Substitutions in a minibinder against ScpB

The target is SMC-Scp complex subunit ScpB from a Saprospiraceae bacterium, possibly a single domain of it.

Target sequence: MSTLEQHIEVIIFTADSPVTSDFISEMLSQIHGSTITPQQVEDHINNIRKRYDDSNAIFDIFPIAGGFQLLTKKVYDPVITHVQSNLNKKRLSPAALETLSIVVYRQPVTKAVIESIRGVNSDYALQKLLEKGLVKIIGRSDDAGRPLLYAAGNGFLEHFGLNDLNDLPKLKEFKAPEESIGTPILEEE

Starting binder sequence: DVLAYLLRALAEYGRNGFDRETYRRLRRAVDANLAEARRRGDSFLEEELRVFRRIVIRIGEEDFNR

Structure prediction before any mutation:
Amino acid sequence: MSTLEQHIEVIIFTADSPVTSDFISEMLSQIHGSTITPQQVEDHINNIRKRYDDSNAIFDIFPIAGGFQLLTKKVYDPVITHVQSNLNKKRLSPAALETLSIVVYRQPVTKAVIESIRGVNSDYALQKLLEKGLVKIIGRSDDAGRPLLYAAGNGFLEHFGLNDLNDLPKLKEFKAPEESIGTPILEEE
Amino acid sequence: DVLAYLLRALAEYGRNGFDRETYRRLRRAVDANLAEARRRGDSFLEEELRVFRRIVIRIGEEDFNR
Repeated sequence: MSTLEQHIEVIIFTADSPVTSDFISEMLSQIHGSTITPQQVEDHINNIRKRYDDSNAIFDIFPIAGGFQLLTKKVYDPVITHVQSNLNKKRLSPAALETLSIVVYRQPVTKAVIESIRGVNSDYALQKLLEKGLVKIIGRSDDAGRPLLYAAGNGFLEHFGLNDLNDLPKLKEFKAPEESIGTPILEEE
Repeated sequence: DVLAYLLRALAEYGRNGFDRETYRRLRRAVDANLAEARRRGDSFLEEELRVFRRIVIRIGEEDFNR
């Protein structure tokens, strides 16, 4: 068992995003005080992958975005998705998802505008989104009747794992690597 | 989470203005992830993405066909 091979594995295991063989070789050359080449890194990665195959590991090292990342095997995506859906997710009905999408895009927005886009009544969907904190009332419109204005609630950030609406990435700036199973596939330029 | 990422992108586009190029990029991203969900057999995600796709199309029709 190679100490070098274990160090390569640990770097990949602890990384939050794909790491290149160039980066790994540079880091390990510094640690070991001798030249370790990117080709040596890749050869060791192949040995690690064989070990994962031989042991029927639930994960593998995937080449992603010019680097390497440890991810669960795709065959387990249905199990993972099912468990995550049942453990702690606030599930949204189709109606609630449609309504939330309109609110986050059009905010501040009235119920009348939401219903115009959906083509159906949205009272129940709005009630449920308000209860979950995904939507909030931020005031009233100056239009006739002074209808309520809706916006994304603070629970929207929590439900979707955000710290602040100002932290929303632009689609163009957010690289859509396959860094983990379930990461969005986005067009890159 | 794929849906969370796409909703964040939609919210950002609403805040900064939504043009035809940005709309096309969002549409392509939704379609690509829907195809991947189908390929993986992830029927729950597939249903969510179909619903989201419908709304994105409606938004595009409102903003770019008028």

All structures and effects on binding described here come from computation, not experiment.

1. The starting binder receives p.Gly14Ala, p.Phe18Arg and p.Glu62Ile. Gly14 in helix 1 grazes target Tyr105, loop residue Phe18 rests against it, and Glu62 in helix 3 brushes target Arg106, Ser116 and Ile117. Predicted affinity increases greatly, and this variant becomes the running best. In a shifted pose, Ala14 and Arg18 both pack against target Tyr105, and Arg18 hydrogen-bonds to its backbone, despite the nearby positive charge of target Arg106. Ile62 settles on target Ile117, and binder Tyr13 also reaches the tyrosine. Fuller enclosure of that ring and a new nonpolar pairing probably outweigh a few contacts lost along helix 1, though no single substitution can be credited.

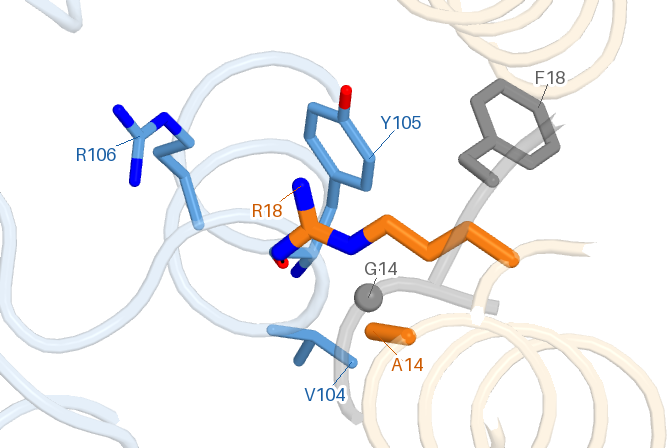
Binder p.Phe18Arg and p.Gly14Ala, with old side chains in gray and new ones in orange, beside target Val104, Tyr105 and Arg106 in blue. Dashes in these pictures mark polar contacts in a single prediction; the discussion ignores those that don't recur across predictions.

2. The substitutions are p.Asp1Met, p.Val51Ile and p.Arg58Tyr. Asp1 skims target Phe160. In helix 3, Val51 sits against target Pro94, Leu97 and Glu98, and Arg58 hydrogen-bonds to the backbone of target Ile117. The combination is likely very detrimental to binding relative to the running best, and is dropped. No reliable pose emerges. Crowding at position 51 or loss of the arginine's hydrogen bond could be responsible.

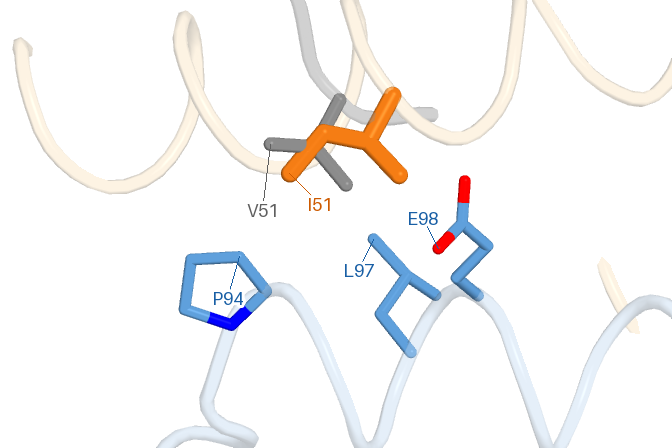
Binder p.Val51Ile beside target Pro94, Leu97 and Glu98.

3. This variant combines p.Asn33Phe and p.Ile55Asn. Asn33 in helix 2 has only glancing contact with target Phe174, whereas Ile55 in helix 3 lies against target Glu98, Ser101 and Ile102. Once these are introduced, the design is predicted to be a much weaker binder, so neither is kept. Its placement on the target is uncertain. A polar amide is plausibly a poor replacement for isoleucine against the target helix, although Phe33 may contribute.

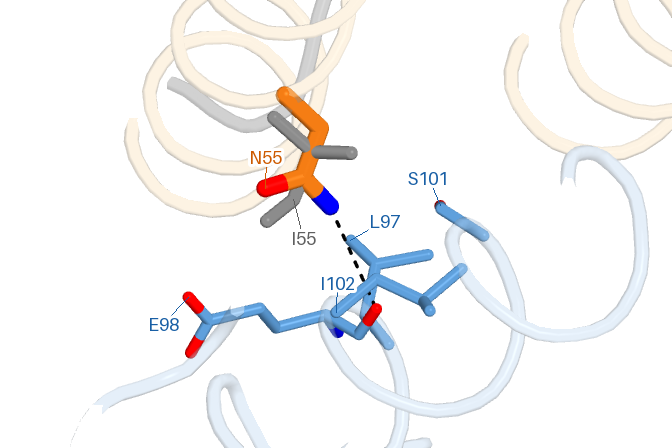
Binder p.Ile55Asn with target Leu97, Glu98, Ser101 and Ile102.

4. The binder takes p.Arg18Lys, p.Glu48Asp and p.Ile59Glu. Arg18 and Ile59 both contact target Tyr105, the arginine also bonding to its backbone, and Glu48 leans on target Leu97. These changes presumably make the binder far inferior to the running best, which stands. The model finds no convincing complex. Glu59 would put a charge against an aromatic ring, and Lys18 may not reproduce arginine's flat packing surface, but the three effects cannot be separated.

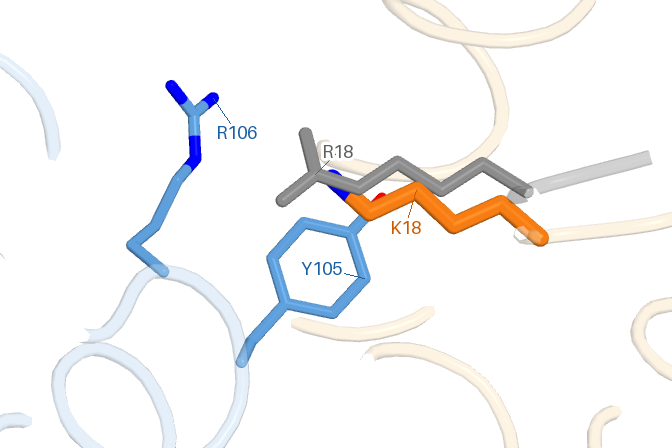
Binder p.Arg18Lys next to target Tyr105 and Arg106.

5. The substitutions are p.Arg28Pro, p.Glu47Lys and p.Arg58Gly. Arg28 in helix 2 bonds to the backbone of target Thr183 and lies on target Ile185. Glu47 just reaches target Pro94, and Arg58 bonds to the backbone of target Ile117. Given these, the binder will likely bind much worse, and they are discarded. No dependable pose is available. Proline and glycine both tend to destabilize helices, so the fold may suffer in addition to losing two hydrogen bonds.

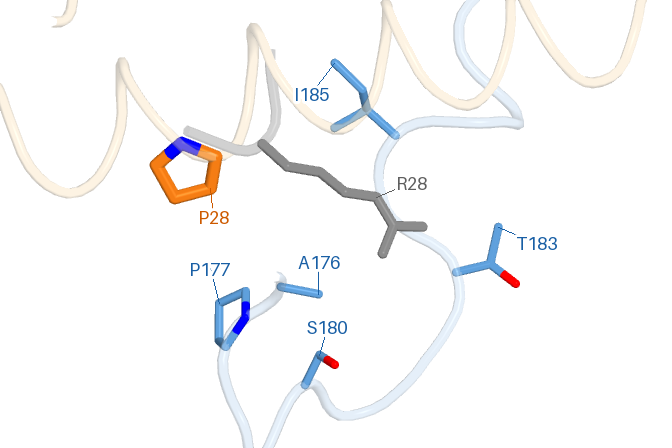
Binder p.Arg28Pro with target Ala176, Pro177, Ser180, Thr183 and Ile185.

6. Here p.Asp1Met and p.Arg58Tyr are joined by p.Ala4Glu. Asp1 grazes target Phe160, Ala4 packs against it, and Arg58 makes its bond to the backbone of target Ile117. The variant loses much of its predicted affinity and is not retained. The pose moves, leaving Met1 without a stable partner and Glu4 against target Phe160. Tyr58 trades the hydrogen bond for packing on target Ile117, which binder Ile62 no longer contacts. A carboxylate beside phenylalanine is probably unfavorable, but the two substitutions shared with variant 2 are also suspects.

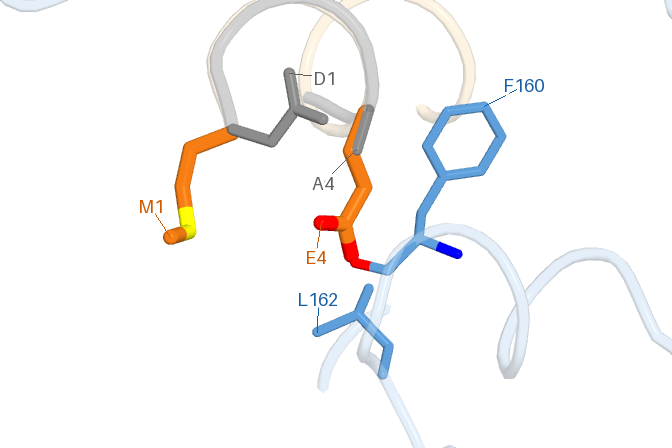
Binder p.Ala4Glu and p.Asp1Met near target Phe160 and Leu162, with the old binder laid onto the new pose.

7. This variant pairs p.Arg8Asp with p.Glu21Phe. Arg8 in helix 1 rests on target Leu168, while Glu21 in helix 2 has no consistent target contact. With the running best as reference, computed affinity decreases sharply, and the pair is rejected. The binder shifts, and neither new residue holds on to the target. Aspartate is probably too short and polar to cover the leucine, although an effect of Phe21 cannot be excluded.

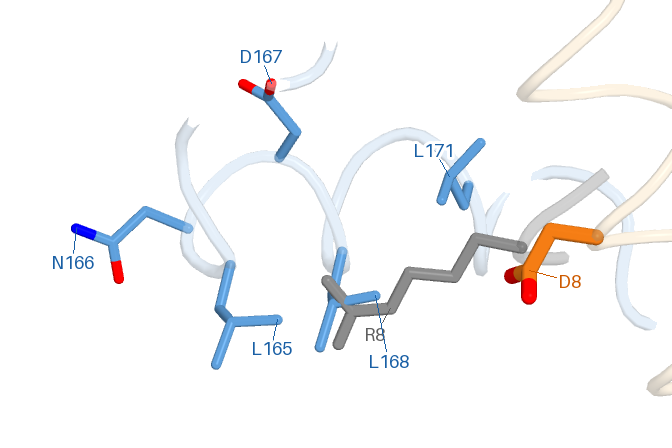
Binder p.Arg8Asp with target Leu165, Asn166, Asp167, Leu168 and Leu171.

8. The substitutions are p.Ala32Glu and p.Phe44Leu. Ala32 in helix 2 has no regular partner on the target, and Phe44 in helix 3 lies against target Arg91. The pair is likely about neutral for binding, and the running best is unchanged. The pose shifts, but Glu32 remains free and Leu44 keeps the arginine contact. Position 44 apparently does not need an aromatic ring.

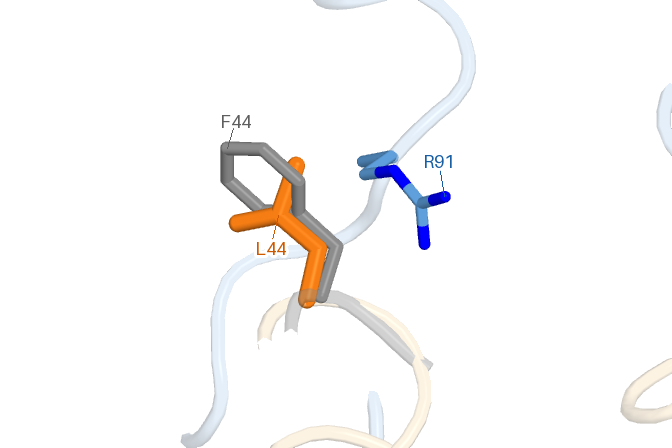
Binder p.Phe44Leu beside target Arg91, with the old binder superposed on the new pose.

9. The binder receives p.Leu10Lys and p.Phe44Tyr. Leu10 in helix 1 nestles among target Ser101, Val104 and Tyr105, and Phe44 contacts target Arg91. With both introduced, it becomes a far weaker binder in the prediction, and neither is carried forward. The complex cannot be modelled with confidence. Since position 44 accepts other side chains, the likelier cause is the lysine's charge in a largely nonpolar site.

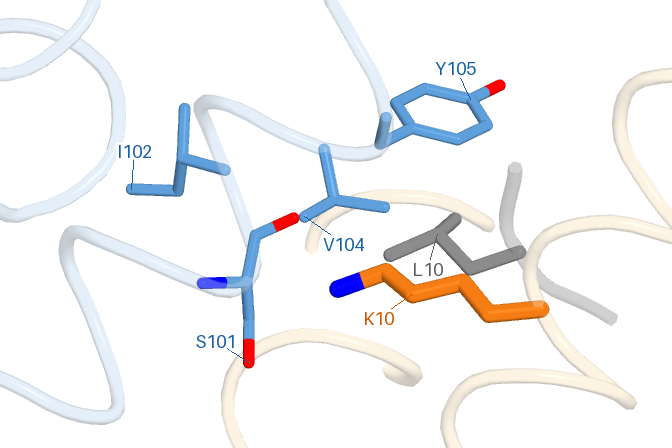
Binder p.Leu10Lys among target Ser101, Ile102, Val104 and Tyr105.

10. This variant carries p.Arg24Ala in helix 2, and p.Arg53Phe and p.Ile57Trp in helix 3. None of the original residues touches the target consistently. In terms of binding, the set presumably leaves the design well below the running best, and it is set aside. No trustworthy pose results, and the contacts do not explain why. An effect on the binder's own fold is possible.

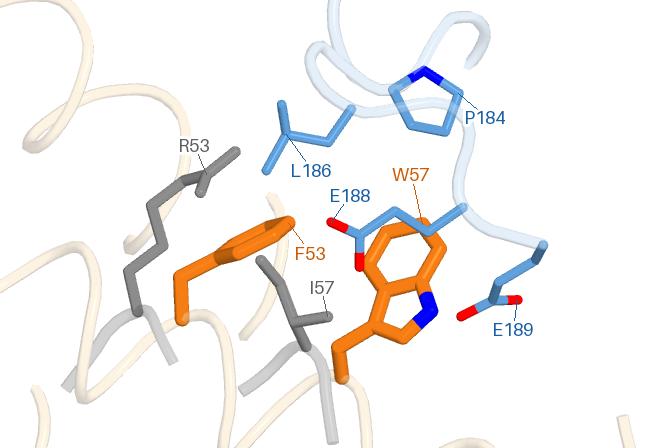
Binder p.Ile57Trp and p.Arg53Phe with target Pro184, Leu186, Glu188 and Glu189.

11. The substitutions are p.Leu10Tyr and p.Glu48Gln. Leu10 fits against target Ser101, Val104 and Tyr105, and Glu48 against target Leu97. If given these, the binder will likely bind much worse, so the running best stays. Its position on the target is unresolved. Tyrosine may be too bulky here, and together with variant 9 this suggests that position 10 needs a medium-sized aliphatic residue. Losing the charge at position 48 could also matter.

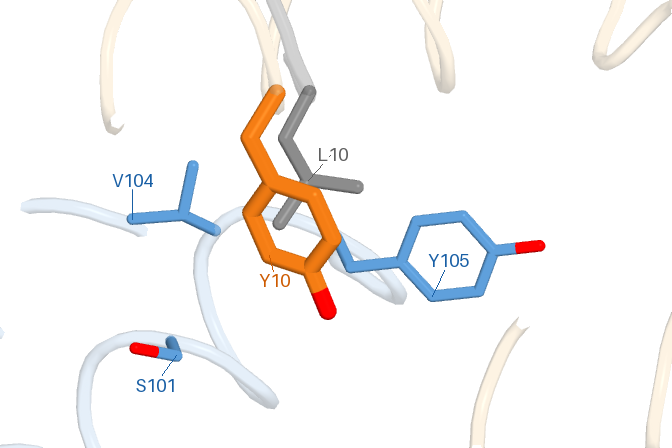
Binder p.Leu10Tyr beside target Ser101, Val104 and Tyr105.

12. This variant combines p.Tyr5Phe and p.Glu48Asp. Tyr5 in helix 1 contacts target Pro169, and Glu48 in helix 3 contacts target Leu97. The variant gains predicted affinity and becomes the running best. In an adjusted pose, Phe5 packs against target Pro169, Leu171 and Phe174, while Asp48 keeps target Leu97 and forms a salt bridge with target Arg91. Binder Asp1 now rests on target Phe160, and binder Ala4 adds target Phe156 and Leu168. Removing the hydroxyl probably suits the nonpolar patch, and the shorter acid may align better with the arginine; either or both could account for the gain. Asp48 also appears in variant 4, so that loss more likely stems from Lys18 or Glu59.

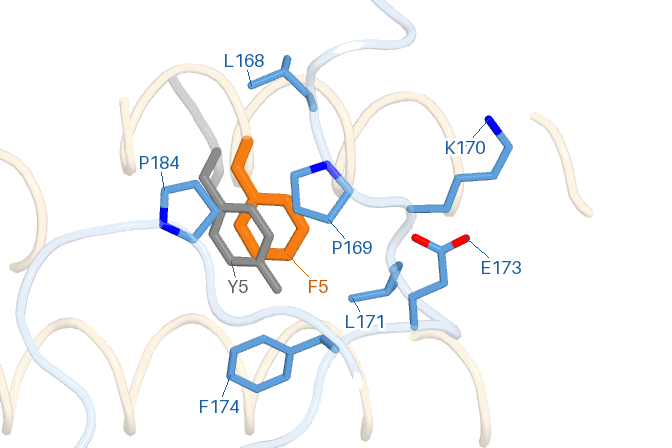
Binder p.Tyr5Phe with target Leu168, Pro169, Leu171, Phe174 and Pro184.

13. The substitutions are p.Glu47Gln, p.Asp48Thr and p.Ile62Leu. Glu47 and Asp48 both form salt bridges with target Arg91, Asp48 also touches target Leu97, and Ile62 packs against target Tyr105 and Ile117. Modelled affinity decreases steeply from the running best, and the set is dropped. No credible pose is obtained. Removing both charge partners of the arginine is a plausible cause, though leucine's different branching may also fit less well.

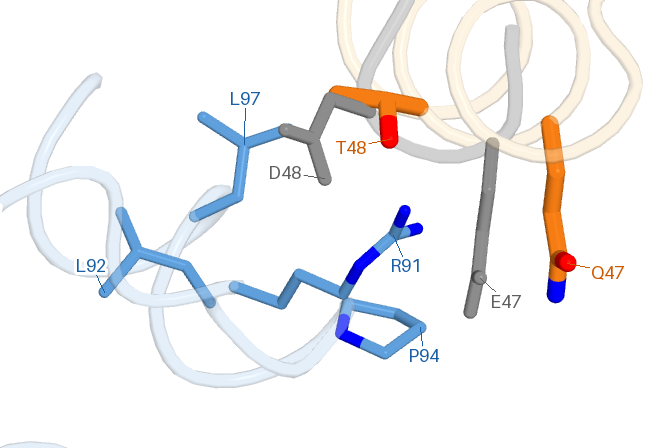
Binder p.Asp48Thr and p.Glu47Gln near target Arg91, Leu92, Pro94 and Leu97.

14. The binder takes p.Arg8His, p.Phe44Asp and p.Val51Thr. Arg8 packs against target Leu168 and bonds to the backbones of target Leu165 and Leu168, close to the like charge of target Lys170. Phe44 lies on target Arg91 and hydrogen-bonds to it through the backbone. Val51 contacts target Pro94, Leu97 and Glu98. The set is likely close to neutral for binding and is not adopted. His8 loses the hydrogen bonds but covers both leucines and eases the charge clash. Asp44 retains its contacts and adds a salt bridge to target Arg91, while Thr51, similar in shape to valine, keeps all three partners. Each change may be tolerated, or gains and losses may cancel.

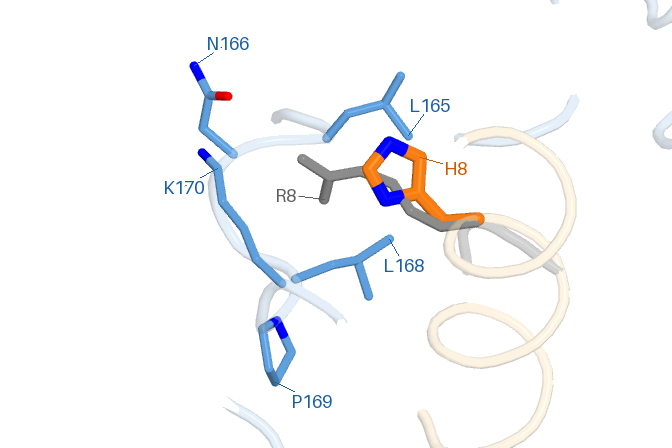
Binder p.Arg8His with target Leu165, Asn166, Leu168, Pro169 and Lys170.

15. This variant carries p.Asp1Gly, p.Ala14Lys and p.Glu47Leu. Asp1 rests on target Phe160, Ala14 on target Tyr105, and Glu47 pairs with target Arg91. Once these are introduced, the design is expected to be a much weaker binder, and it is not kept. Lys14 still contacts target Tyr105 and bonds to the backbone of target Gln107, but Gly1 and Leu47 only graze their partners. As the pose shifts, binder Ala4 loses target Phe156 and Leu168, and binder Leu7 loses target Leu100. Looser helix 1 packing and the missing salt bridge probably outweigh the new bond.

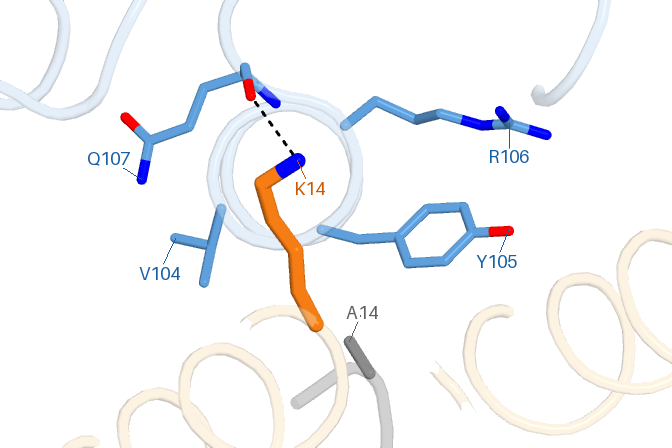
Binder p.Ala14Lys beside target Val104, Tyr105, Arg106 and Gln107.

The best design overall is variant 12, which carries p.Tyr5Phe, p.Gly14Ala, p.Phe18Arg, p.Glu48Asp and p.Glu62Ile. It is predicted to bind far better than the starting binder, with a confidently modelled interface.

Final binder sequence: DVLAFLLRALAEYARNGRDRETYRRLRRAVDANLAEARRRGDSFLEEDLRVFRRIVIRIGEIDFNR

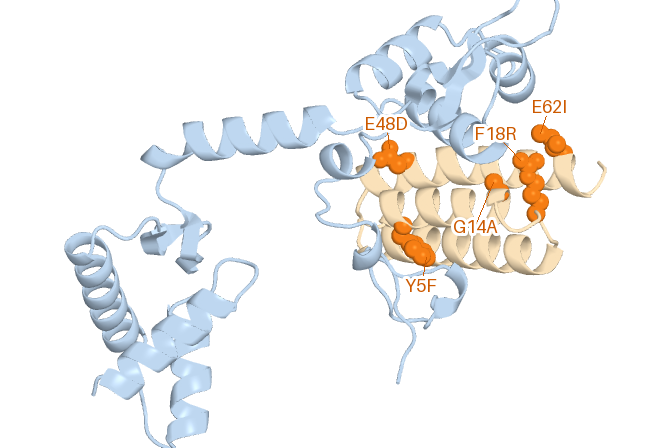
The whole final complex, with the target in pale blue, the binder in pale orange and side chains that differ from the start as orange spheres.

The predictions favor a binder that surrounds target Tyr105, here with Leu10, Tyr13, Ala14, Arg18, Ile59 and Ile62, plus hydrogen bonds from Arg18 and Asp63. They also favor nonpolar residues on helix 1: Leu3, Ala4 and Leu7 around target Phe160, and Phe5 against target Pro169, Leu171 and Phe174. Binder position 8 appears to need enough reach to cover target Leu168, as arginine or histidine provides. On helix 3, the favored pattern is a valine-sized residue at 51, isoleucine at 55 against target Ile102, and acids at 47 and 48 facing target Arg91, while position 44 is comparatively tolerant.

The predictions argue against charges at binder positions 4, 10 and 59, extra bulk at 10, short polar residues at 8 and 55, helix breakers, and removal of Arg58 or the acids facing target Arg91. Because every variant changes several residues, these preferences remain inferences.